Designing a minibinder for a Spiroplasma acyl carrier protein

The surface to be covered is a mostly helical face of acyl carrier protein from an unclassified Spiroplasma, where acidic side chains lie among nonpolar ones. The binder is a 73-residue minibinder.

Target sequence: MNWLAEIAKLLKEKKGIKVKISLETNFRNLGLDSLELMDLIILAEEEYKFRIPDNKLSDINTVQDLIIIIEEVVNSNS

Starting binder sequence: NPLTPRERAIVEYRYSALAGFVRVMIKKYINDIAEARNSGDVALAEALSEEFPVFLLKGGEKLRALEELLAQN

Co-folded model of the target and the binder:
């Protein structure tokens, strides 16, 4: 799964954010506050059928942070 | 327009997940403000103290919107 591309797709489709993103992109620099970021994460969980533990949600600042956690969760369910 | 059972389950999950996140962030704000004061970082403590009520207001608004969707069915 190319998570960078999927996150970019969600940002565009659900938040109207069309700027190019990279692993280093900070979600706050895209204009997302913590609640809007959480809403994006919830939408991703539903779309891709995974669950991020609540205690890890406040640790997500960059796109890379999110991808690392997604990959941990997806791989640990195998 | 009433929610389908699938749509309702999605909204219920969003509500539960967001409520859980708000609870975690309340604890985090309280702790981080206390730690900033303890370390003498007055500017950080003041910034967090200004952010916290805004976070609560926005979180409450989002939770109420989801509650309204659930109440329509």

All structures and outcomes here are computed, and none has been checked by experiment. Each design is made from, and compared with, the best so far, called the reference. The first reference is the starting binder, which has no reliable placement on the target. Residues belong to the binder unless labelled as the target's.

What happens when the starting binder receives R6Q, Y13A, F21W and K62R?

Result: The predicted effect is negative, and the substitutions are dropped. Neither version docks convincingly, so no contacts explain the difference.

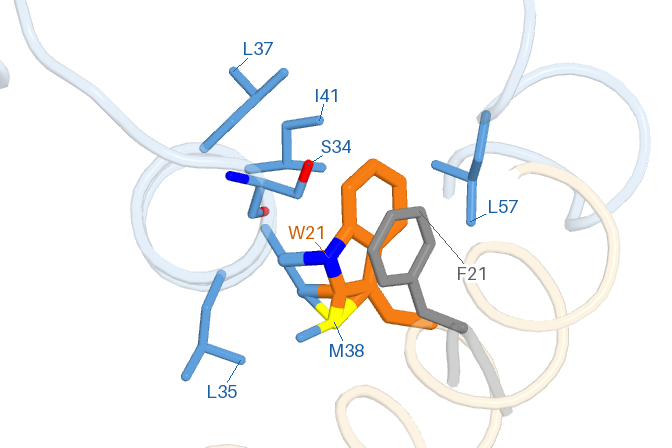
F21W with target S34, L35, M38 and L57; close-ups show the old side chain in gray, the new one in orange and target residues in blue. Only one of the repeated predictions is pictured each time, with dashes for its possible hydrogen bonds; the text counts only contacts that most of the models share.

How does a design with N1S, S16E, K27A and V54E fare?

Result: It is computed to be highly favorable and becomes the reference. The binder now has a defined placement, although none of the new residues keeps a contact with the target. The added negative charge might discourage competing orientations, but no single substitution can be credited.

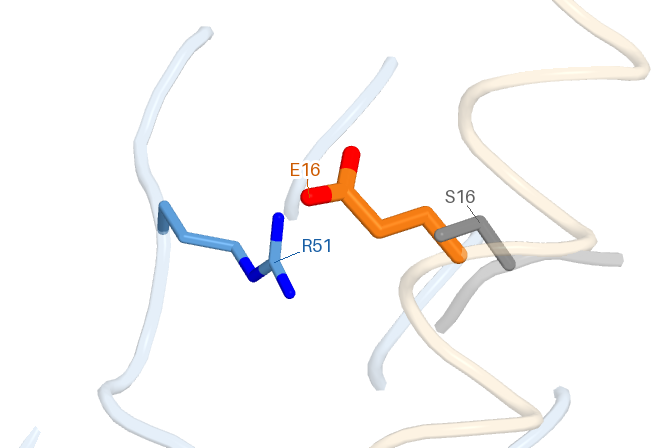
S16E with target R51.

What do F21I, R23L, F55Q and K58R do together?

Result: They are predicted to be very damaging. In the reference, F21 nestles against target S34, L35, M38 and L57, while F55 and K58 flank target L35, and K58 forms a salt bridge with target D33. R23 has no lasting partner. The new design cannot be placed reliably, possibly because it gives up aromatic rings that cover nonpolar surface.

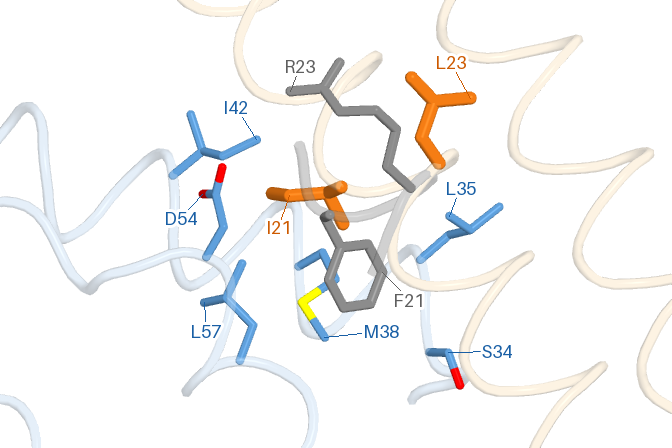
F21I and R23L with target L35, M38, D54 and L57.

What follows from Y13N, R14V, K58Y and K62R?

Result: The predicted effect is strongly negative, and the docking becomes uncertain. The reference's Y13 hydrogen-bonds to target E45, and R14, K58 and K62 pair with target E46, D33 and D39, respectively. Removing several partners for these acids probably contributes to the decline.

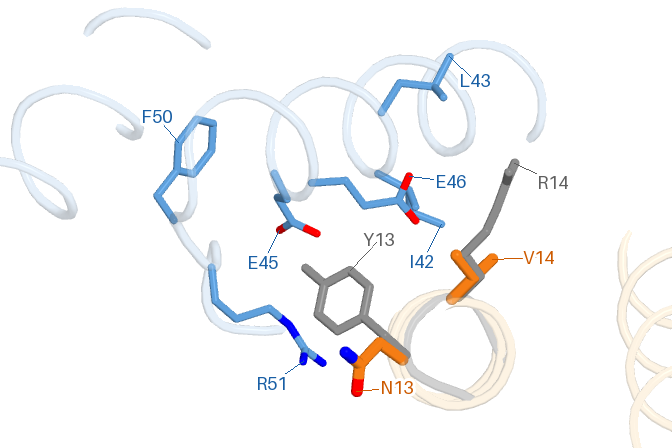
Y13N and R14V laid onto the reference pose, with target I42, E45, E46 and R51.

What does L66K do alone?

Result: It is predicted to be advantageous and is carried forward. Neither leucine nor lysine at this second-helix position steadily touches the target, so contacts do not explain the gain. Longer-range attraction to the acidic surface is one possibility.

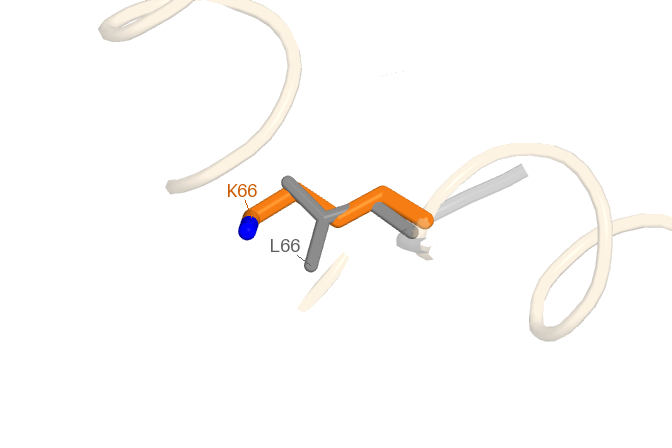
L66K, with no target residue near enough to draw.

How do Y13R, G20R, M25H and K58F affect the design?

Result: The combination is computed to be very unfavorable. It replaces Y13, the hydrogen-bond partner of target E45, and K58, the charge partner of target D33. It also alters M25, which rests on target S58, and puts a long side chain where G20 grazes target D54. No dependable pose remains, perhaps through both lost pairing and crowding.

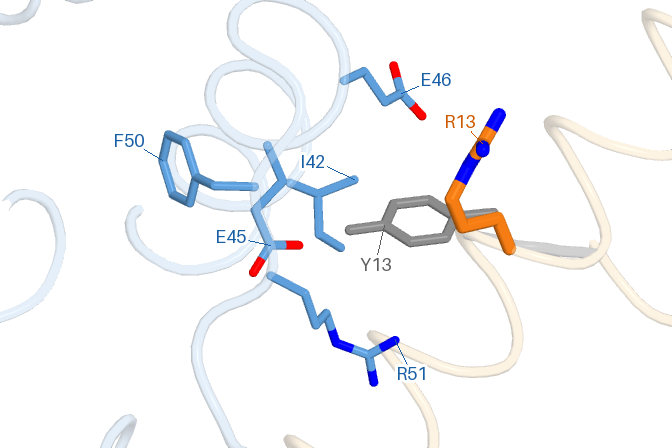
Y13R overlaid on the reference pose, with target E45, E46 and R51.

What is the effect of E61R by itself?

Result: This charge reversal is predicted to be severely damaging. E61, in the second helix, has no regular contact with the target, yet the design loses its defined placement. The contacts offer no explanation.

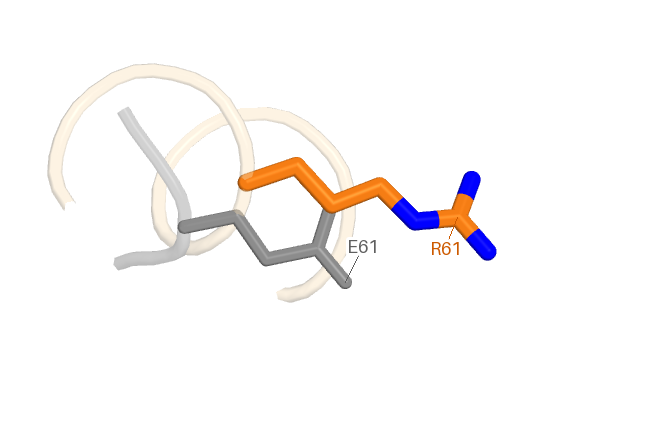
E61R, with no target residue within drawing range.

Where do I10N, Y13D, R14H and R23K leave the binder?

Result: The predicted effect is negative. N10 and H14 each hydrogen-bond to target E46, and H14 still lies against target I42, but the salt bridge from R14 to target E46 is gone. D13 and K23 do not engage, and E51 loses a salt bridge to target R28. The new hydrogen bonds apparently cannot offset these losses.

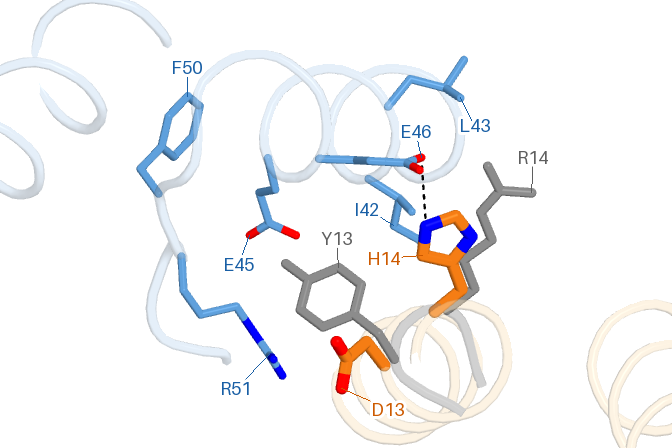
R14H and Y13D with target I42, E45, E46 and R51.

What comes of I10Y alone?

Result: It is computed to be strongly unfavorable. I10 only brushes target E46, whereas tyrosine presses against it. Meanwhile Y13 and R14 lose their packing on that glutamate, and R14 its salt bridge. The large ring seems to gain its contact by displacing more useful ones.

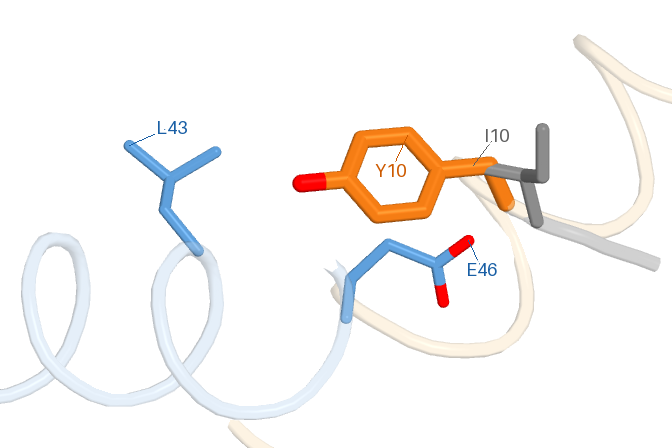
I10Y with target L43 and E46.

How does the binder respond to R14Q, G20A, R23T and K58H?

Result: The set is predicted to be very damaging. Q14 merely skims target I42 and E46, and H58 skims target L35, leaving neither of the earlier salt bridges to target E46 and D33. A20 remains marginal at target D54, and T23 loses touch with it. Glutamine and largely neutral histidine are likely poor replacements for positive charges facing carboxylates.

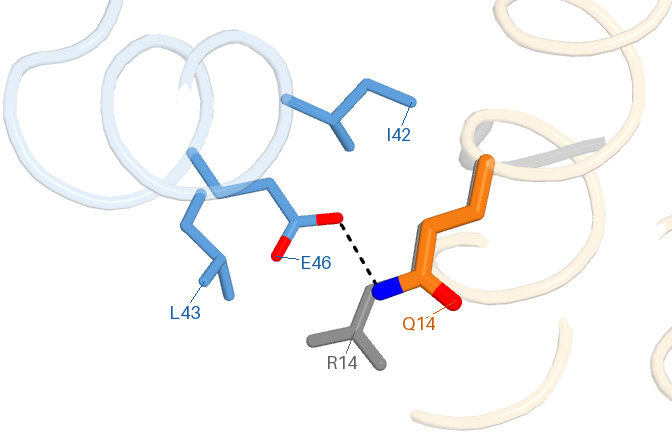
R14Q with target I42, L43 and E46.

What about R14H, V24Y, K28S and F55L?

Result: The predicted effect is sharply negative, with no trustworthy placement. In the reference, R14 pairs with target E46, while V24, K28 and F55 lie against target D54, S58 and L35, respectively. With changes spread so widely across the interface, the cause cannot be narrowed to one.

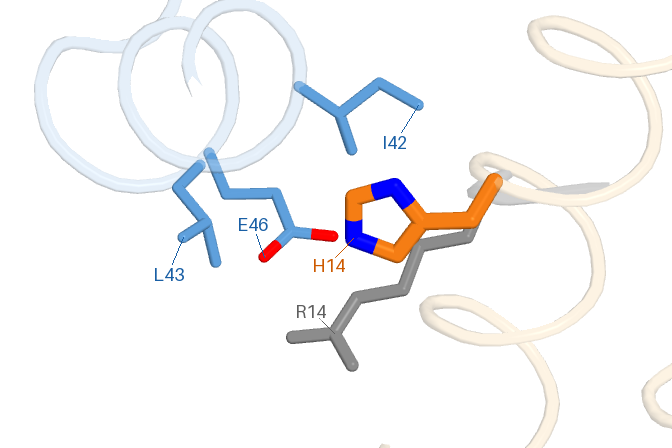
R14H superimposed on the reference pose, with target I42, L43 and E46.

What happens with E16D, A43E, L57E and E61R?

Result: The design is computed to be favorable, and all four substitutions enter the reference. D16, like E16, only grazes target R51, and the others have no consistent target partner. Elsewhere, K58 gains a salt bridge to target E36, which may account for the improvement. E61R, very damaging alone, is tolerated in this company, perhaps because E57, a helical turn away, balances its charge.

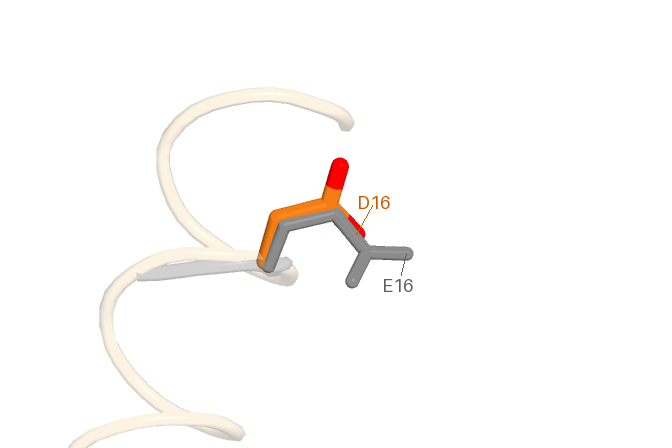
E16D, with no target residue close enough to show.

How do R14L, A17G, R23Q and K28R compare with the reference?

Result: They are predicted to be highly damaging, despite added contacts. L14 lies on target I42 and L43, R28 bonds with target S58 and D59, and Y13, L18 and F21 gain packing. However, the salt bridges from R14 to target E46 and from K58 to target E36 disappear. G17 scarcely reaches target I42, which alanine covers, and Y13 leaves target R51. The lost interactions appear to matter more than the new ones.

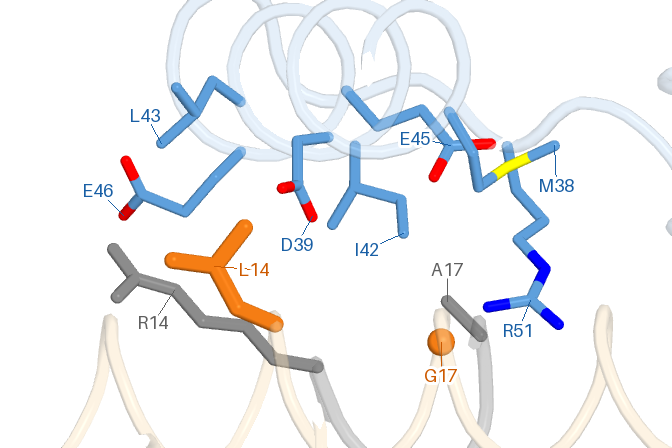
R14L and A17G with target M38, I42, L43 and E46.

What is the outcome of F21L, F55K, G59L and K62D?

Result: It is computed to be very unfavorable, and the pose is no longer credible. All four original residues border target L35, G59 only lightly, and K62 pairs with target D39. The design removes aromatic cover and would set an acid opposite an acid, either of which could disrupt docking.

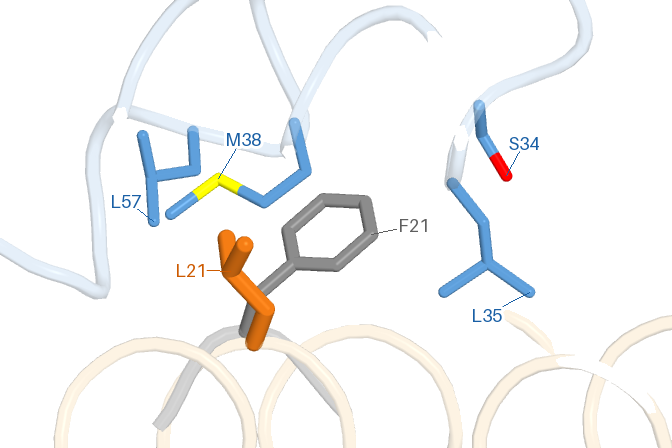
F21L placed on the reference pose, with target S34, L35, M38 and L57.

What does K58R do on its own?

Result: The predicted effect is strongly negative. K58 bridges target D33 and E36 while lying along target L35. Arginine keeps the charge, yet the binder's placement becomes unreliable, suggesting that its broader, flat tip fits poorly here. This substitution may also have hurt the earlier design containing F21I.

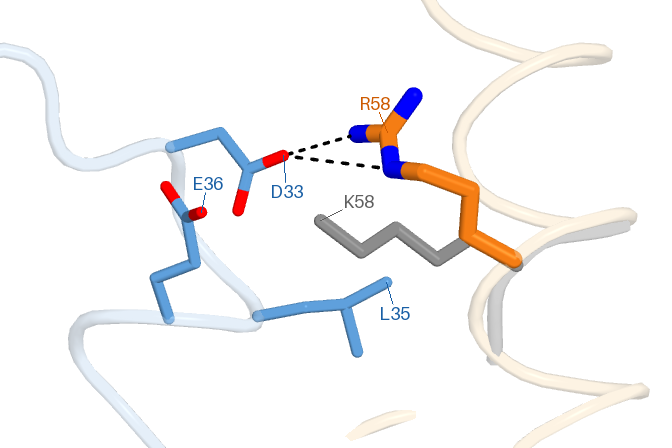
K58R with target D33, L35 and E36.

How does a design carrying I10L, F21Y, V24R and K28Y perform?

Result: It is predicted to be severely damaging and yields no clear docking. Y21 would bring a hydroxyl toward target L35, M38 and L57, where phenylalanine needs no hydrogen-bond partner. Bulkier groups also replace V24 and K28 against target D54 and S58. Any of these could be responsible, as could the change at position 10 beside target E46.

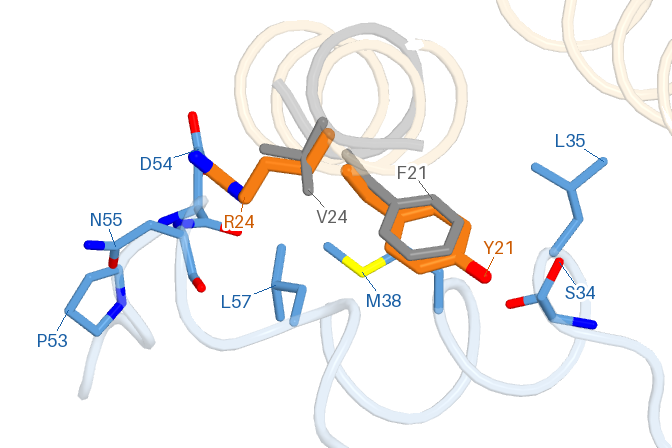
F21Y and V24R laid onto the reference pose, with target L35, M38, D54 and L57.

What results from D16S, A17M, L18H and K28E?

Result: The computed effect is highly unfavorable, leaving the placement in doubt. In the reference, A17 sits on target I42, L18 skirts target L35, M38 and I42, D16 brushes target R51, and K28 meets target S58. Extra bulk at 17, polarity at 18 and negative charge at 28 are all plausible causes.

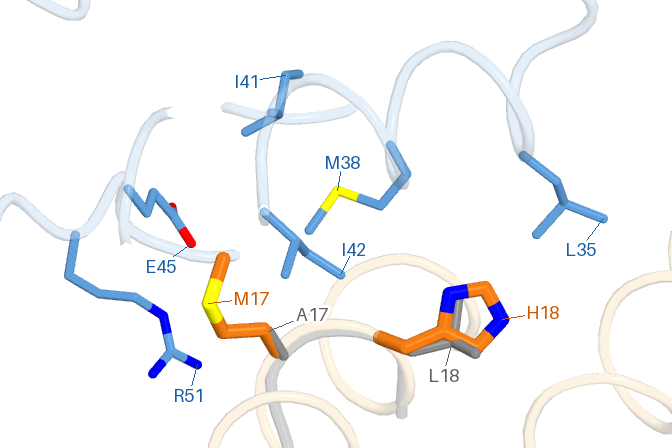
A17M and L18H overlaid on the reference pose, with target L35, M38 and I42.

What do R14Y, G20H, R23K and M25S bring?

Result: They are predicted to be very damaging. Y14 hydrogen-bonds to target D39 and rests on target I42, and H20 hydrogen-bonds to target D54. Against that, the salt bridge to target E46 vanishes, K23 and S25 hold no contact, and Y13 loses its packing on target E45. Again, new hydrogen bonds seem a poor trade for charge pairing and close fit.

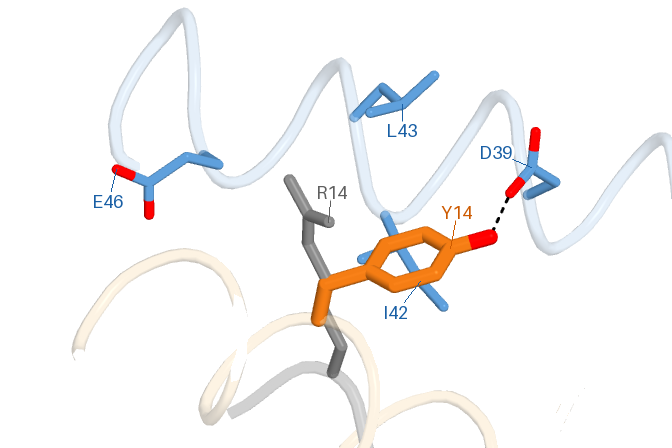
R14Y with target D39, I42, L43 and E46.

The best design overall combines N1S, K27A, A43E, V54E, L57E, E61R and L66K with aspartate at position 16, reached through S16E and then E16D. It is computed to be far more favorable than the start, with a confidently predicted interface.

Final binder sequence: SPLTPRERAIVEYRYDALAGFVRVMIAKYINDIAEARNSGDVELAEALSEEFPEFLEKGGRKLRAKEELLAQN

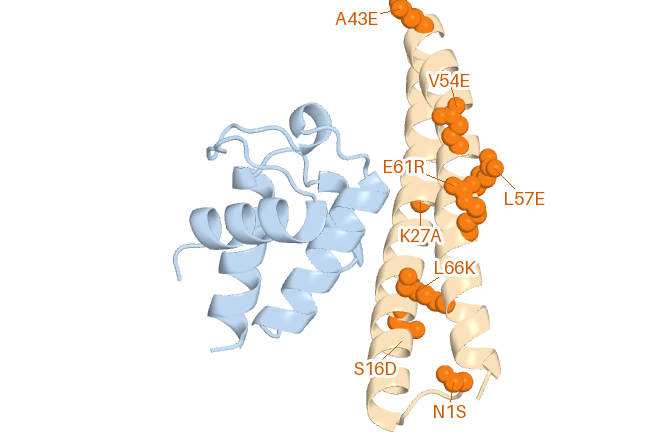
The final complex, with the target in pale blue, the binder in pale orange and side chains that differ from the start as orange spheres.

What does this target want from a binder? The predictions favor a nonpolar center bordered by partners for the target's acids. In the center, phenylalanine at 21 covers target S34, L35, M38 and L57, phenylalanine at 55 meets target L35, and a small alanine at 17 fits against target I42. V24, M25 and K28 extend the packing over target D54 and S58.

Around that center, the predictions favor tyrosine at 13 for target E45, arginine at 14 for target I42 and E46, lysine at 58 for target D33 and E36, and lysine at 62 for target D39. Only the preference at 58 is tested in isolation; the others are inferred from contacts and grouped substitutions.

The changes to avoid, by these predictions, are arginine at 58, tyrosine at 10, E61R without its accompanying substitutions, and combinations that strip away the aromatic rings or trade salt bridges for neutral contacts. The predicted gains all come from positions with little or no target contact, with the residues that carry the interface left intact.